Side-chain swaps in a nanobody against CopZ

The target is the bacterial copper chaperone CopZ.

Target sequence: MMANVVLQLEPLTCPSCIKKIEIALGKEPGVRKARILFNTSKAKVEYDEKKVDIDQLVEKISKLGYAVLSQKQT

Starting nanobody, numbered sequentially along the chain: EVQLVESGGGLVQPGGSLTLSCAASGSLAALDVLAWYRQAPGKKRELVAGIANDGRATYMDSVKGRFTISRDNAKNSVYLQMNSLRAEDTAVYYCAARNGAEPLRPYWGQGTLVTVSS

Predicted structure:
């Protein structure tokens, strides 16, 4: 079953780095779509709950150096 | 080279307020993301709030509406106004600075202790 999560990130100041985050998330098995909203510093991720969980998504973002402040599954 | 020095920590009763300050010595020209982290005993360090050089700020959910991060670029300083404090806010608070294009290379202060207890 596909799920959606919105992750609040630390403030993003590098517009070109958005693509790096989106590509990294998109390569994670189970992620269907990942979009970074620069002005609000949010990541919107559509994913398959059977293949990946929110903690794995947060860990991937953290390994790129970005902190996640909160999550809201919708 | 940048040095970050936090101040303003102390003992406060639940419902009280504190203002944390972080002064930088050295250039913040390329360090366009400033943040406050905290670490409670036995817990991992967590991001509390961050602010970009253009004023955009983000907060963890549990402090939203109670804490305000701000920066004064002329004074080379970042602040955290903490209102409606709760026992769960007890922690050592750390100031951090980084270049948003090099997020894996932060500078850290030494921390200031905030204790919320009746």
């Amino acid at each position: 079953m596909m799920a959606n999560v919105v992750l609040q990130l630390e403030p993003l100041t590098c517009p070109s780095c958005i693509k790096k985050i989106e590509i990294a998330l998109g390569k994670e098995p189970g992620v269907r779509k990942a979009r970074i909203l620069f002005n609000t510093s949010k990541a919107k991720v559509e994913y398959d709950e059977k293949k990946v969980d929110i903690d794995q998504l947060v860990e991937k973002i953290s390994k790129l150096g970005y902190a996640v402040l909160s999550q809201k599954q919708t | 080279e940048v040095q970050l020095v936090e101040s303003g920590g102390g003992l406060v009763q639940p419902g009280g307020s504190l203002t944390l300050s972080c002064a930088a010595s050295g250039s913040l020209a390329a360090l366009d993301v400033l943040a406050w982290y905290r670490q409670a005993p036995g817990k991992k360090r967590e991001l509390v709030a961050g602010i970009a050089n253009d004023g955009r700020a983000t907060y963890m959910d549990s402090v939203k509406g109670r804490f305000t991060i701000s920066r004064d670029n002329a004074k080379n300083s970042v602040y955290l106004q903490m209102n409606s404090l709760r026992a769960e806010d007890t922690a050592v608070y750390y100031c951090a600075a980084r270049n948003g294009a090099e997020p894996l290379r932060p500078y850290w202060g030494q921390g200031t202790l905030v204790t919320v207890s009746s």

All structures here are computed predictions, and each outcome comes from scoring the modelled interface rather than from a measurement.

1. The first candidate swaps R to I at position 56, in the binder's CDR2, and ranks far worse than the starting design, which remains the template. R56 hydrogen-bonds to the backbone of target L12 and F38 and rests against N39; with isoleucine, the nanobody cannot be placed reliably. A hydrocarbon side chain cannot donate those bonds, which probably explains the loss.

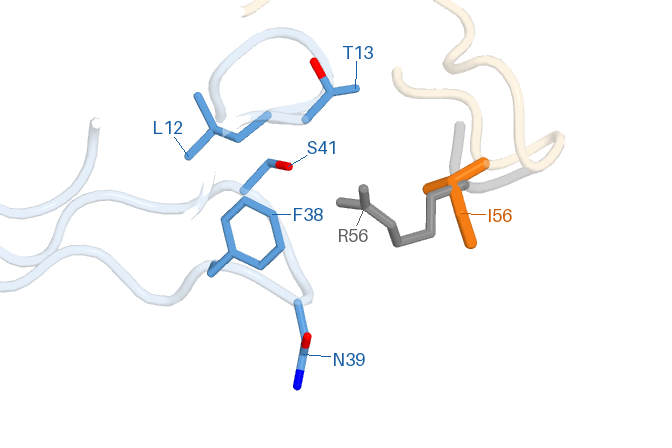
R to I at binder position 56, with the old side chain gray, the new one orange, and target residues including L12, F38 and N39 blue. In every panel, a dashed line is a polar contact in that particular model; the description keeps to bonds found in a majority of the models.

2. Combining N to D at position 53 in CDR2 with P to A at position 103 and L to S at position 104 in CDR3 underperforms in silico. Position 53 makes no lasting contact either way. Binder P103 lies against target G65 and Y66, and L104 against L64 and G65, whereas A103 only grazes L64 and S104 has no stable partner. Elsewhere, binder V33 loses target T13, while binder R56, M60 and R98 gain packing against target F38, L69 and E10, respectively. Those gains apparently cannot replace the nonpolar surface removed from CDR3.

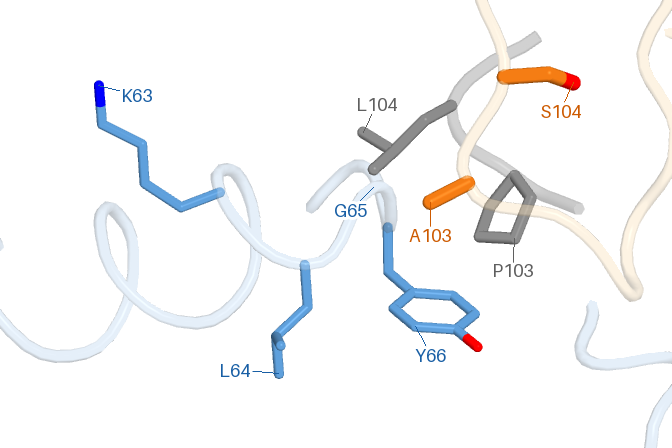
P to A at position 103 and L to S at position 104, beside target L64, G65 and Y66.

3. On its own, P to L at position 103 is far inferior by the score. Proline's fit against target G65 and Y66 gives way to an uncertain binding mode. Leucine is also nonpolar, so the compact ring or its restraint on the loop may be what counts.

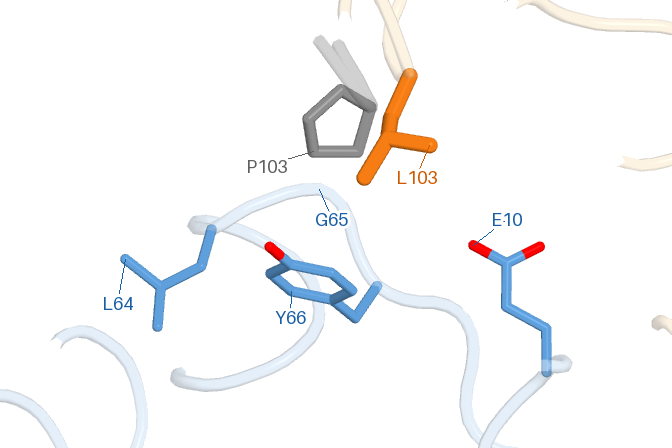
P to L at position 103, near target G65 and Y66.

4. This candidate carries D to G at position 32 in CDR1, plus A to P at position 52 and Y to F at position 59 in CDR2, and it underperforms heavily in silico. In the template, D32 touches and hydrogen-bonds to target T13, A52 brushes target P11 and T13, and Y59 skims target L69. No dependable complex emerges after the swaps. Glycine removes a hydrogen-bonding side chain and proline may distort CDR2, but their effects cannot be separated.

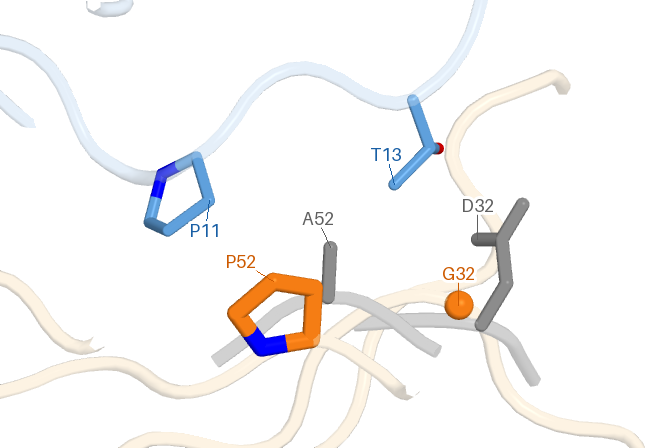
A to P at position 52 and D to G at position 32, with target P11 and T13.

5. Swapping I to L at position 51 in CDR2, R to T at position 56 and P to N at position 103 ranks far worse. Binder I51 only just reaches target P11, so the unresolved placement more likely reflects the other swaps, both at positions already shown to be sensitive. Threonine can donate a hydrogen bond, but is probably too short to reach the target backbone as arginine does.

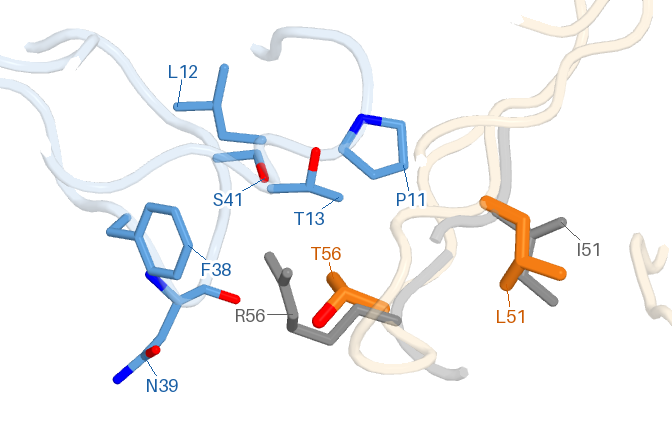
R to T at position 56 and I to L at position 51, laid onto the template's pose near target P11, L12 and F38.

6. With D to Q at position 32, I to K at position 51 and T to S at position 58 in CDR2, the candidate is greatly inferior by the score. Binder T58 sits against target Q8 and P11 and hydrogen-bonds to the L9 backbone; the new contacts are too uncertain to read. Serine gives up a methyl group, glutamine may disturb the bond to target T13, and lysine puts charge at a position that usually faces the nanobody's core. Any of these could contribute.

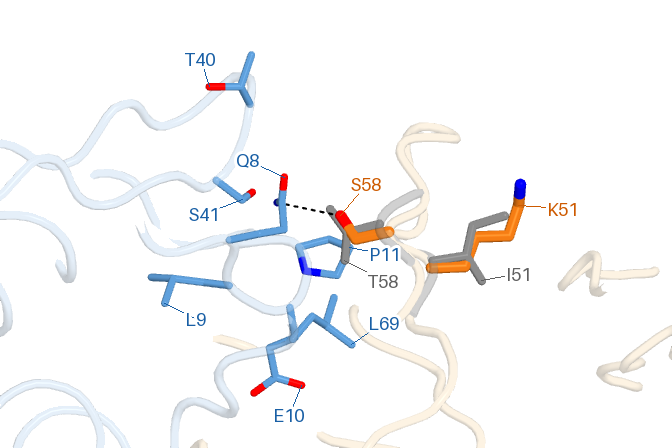
T to S at position 58 and I to K at position 51, with target Q8, L9 and P11.

7. The single swap I to V at position 51 ranks about level with the template and is not kept. Both side chains make only glancing contact with target P11, so isoleucine's extra carbon seems to add little.

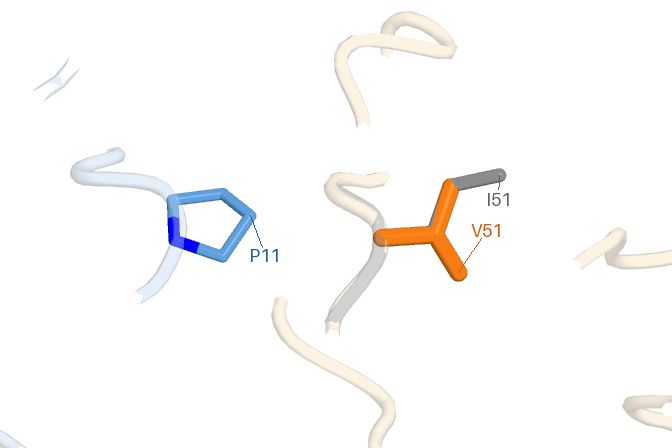
I to V at position 51, beside target P11.

8. Together, A to T at position 52, Y to S at position 59 and, in CDR3, R to K at position 98 outperform the template in silico, and all are carried forward. Binder T52 settles against target P11 and T13, which alanine only brushes. K98 keeps the salt bridge to target E10 and adds a hydrogen bond to the G65 backbone, while S59, like tyrosine, hardly meets target L69. Binder T58 loses its contact with target Q8 and its bond to L9. Fuller packing and the new bond plausibly outweigh that cost, though no swap can be credited alone.

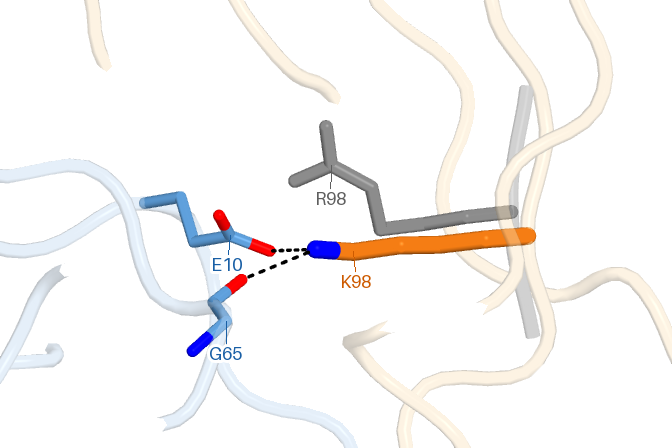
R to K at position 98, with target E10 and G65.

9. Next, T to I at position 58 ranks better, and this candidate becomes the template. Threonine, by now without its bond to target L9, contacts target P11 and L69; isoleucine contacts Q8 and P11. With the hydroxyl no longer bonding to the target, a larger nonpolar branch seems better suited to the proline ring and glutamine's methylenes.

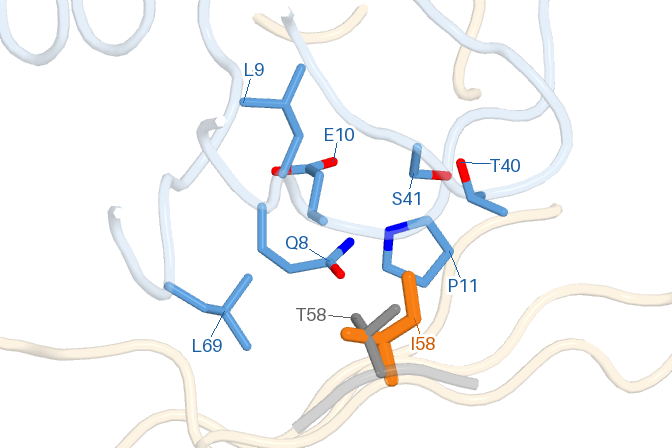
T to I at position 58, among target Q8, P11 and L69.

10. In CDR3, A to P at position 101 underperforms by a wide margin in silico. Alanine's methyl rests on target C14, whereas the proline candidate finds no convincing orientation. The ring may force a backbone shape that this part of the loop cannot accommodate.

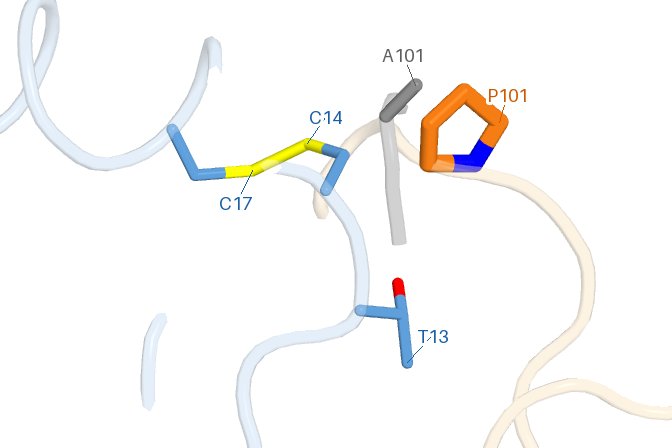
A to P at position 101, near target T13, C14 and C17.

11. A candidate with D to G at position 32, R to K at position 56 and G to D at position 100 in CDR3 ranks far worse. In the template, D32 bonds to target T13, R56 bonds to the target L12 backbone, and G100 lightly touches target T13, C14, C17 and Y66. The new complex is poorly defined. Lysine keeps the charge but not arginine's bonding geometry, and aspartate may crowd position 100, though losing D32 could matter as much.

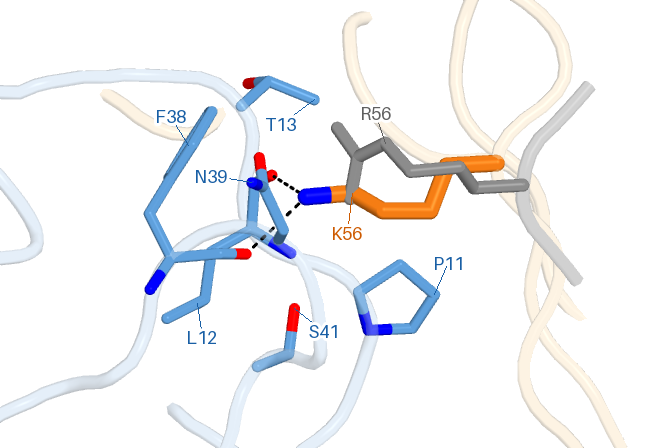
R to K at position 56, with target L12, F38 and N39.

12. Changing V to P at position 33 in CDR1, I to T at position 58 and P to A at position 103 proves far inferior by the score. The old side chains meet target T13, Q8 and P11, and G65 and Y66, respectively, and no trustworthy arrangement replaces them. Undoing the gain at position 58 probably compounds changes to the shape of CDR1 and CDR3.

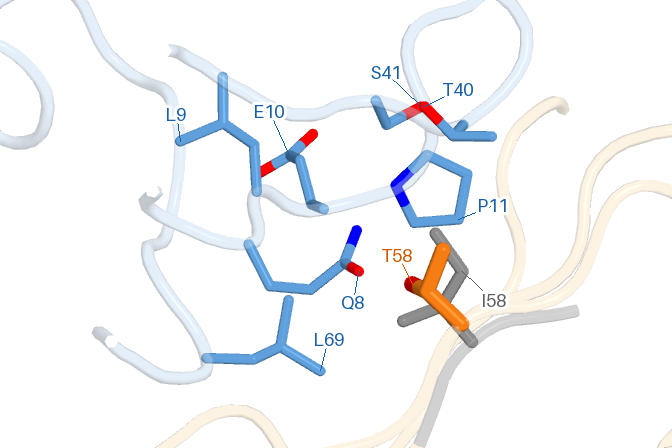
I to T at position 58, near target Q8 and P11.

13. The swaps G to V at position 50 in CDR2, G to F at position 100 and P to Y at position 103 sharply underperform in silico. Binder G50 skirts target P11, G100 lies near the target's C14 and C17, and P103 covers target G65 and Y66. Every swap adds bulk, so crowding is a reasonable guess, but the model is too unsettled to show it.

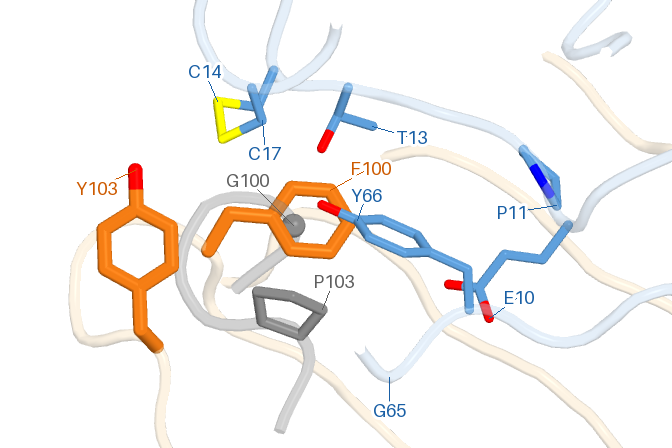
G to F at position 100 and P to Y at position 103, laid onto the template's pose by target C14, C17, G65 and Y66.

14. With S to E at position 59, G to P at position 100 and L to F at position 104, the nanobody ranks much worse. Its position on the target becomes unclear. S59 is only marginally in contact with target L69, so likelier causes are proline stiffening CDR3 or phenylalanine fitting target L64 and G65 less well than leucine.

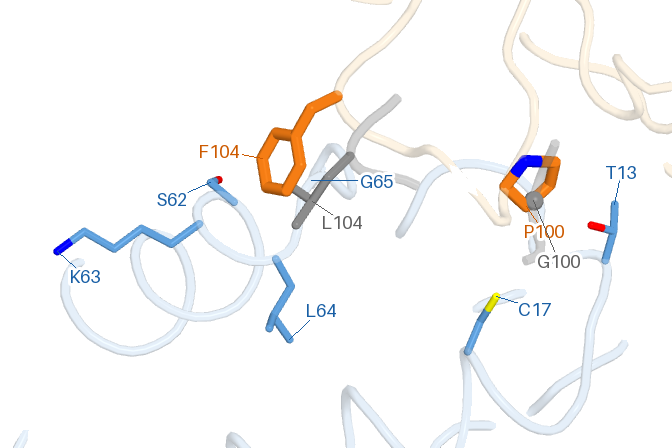
L to F at position 104 and G to P at position 100, with target T13, C17, L64 and G65.

15. Taken alone, G to I at position 100 is far inferior by the score. Glycine's light contacts with target T13, C14, C17 and Y66 give way to no reliable docking. Since every replacement here appears in a much poorer candidate, the loop probably needs glycine's small size or backbone freedom.

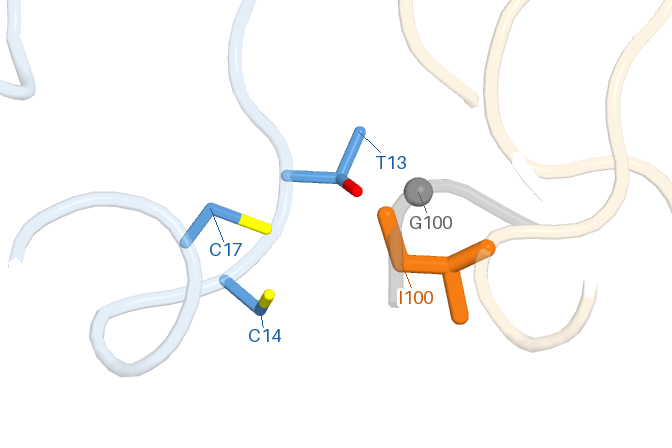
G to I at position 100, beside target T13, C14 and C17.

16. Swapping A to V at position 101 ranks worse, leaving the template unchanged. Both residues lie against target C14, so the contacts do not explain the drop.

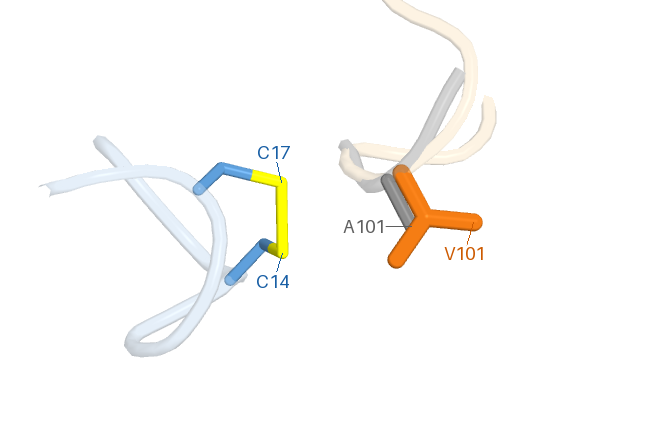
A to V at position 101, with target C14 and C17.

The best design is candidate 9, which carries T52, I58, S59 and K98. It ranks far better than the start, and its interface is predicted with moderate confidence.

Final sequence: EVQLVESGGGLVQPGGSLTLSCAASGSLAALDVLAWYRQAPGKKRELVAGITNDGRAISMDSVKGRFTISRDNAKNSVYLQMNSLRAEDTAVYYCAAKNGAEPLRPYWGQGTLVTVSS

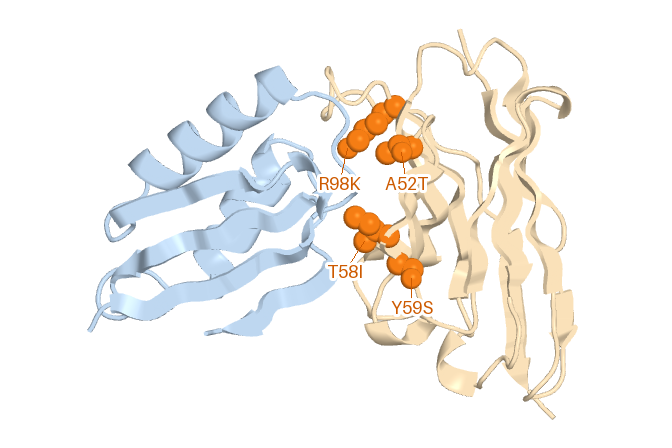
The final complex, with CopZ pale blue, the nanobody pale orange and the side chains that differ from the start as orange spheres.

The predictions favor a binder that surrounds target P11 with branched side chains: isoleucine at 58 and, though never tested alone, threonine at 52. They favor R56 reaching the target L12 backbone and a positive residue at 98 pairing with target E10. Binder D32 and V33 hold target T13, while the unvaried framework L47 covers target E10, A67 and L69. In CDR3, the preference is for glycine at 100, a small alanine at 101 against target C14, and nonpolar P103 and L104 along target L64 to Y66. Single swaps argue against isoleucine at 56 or 100, proline or valine at 101, and leucine at 103; the case against changing positions 32, 33 and 104 rests only on combined swaps.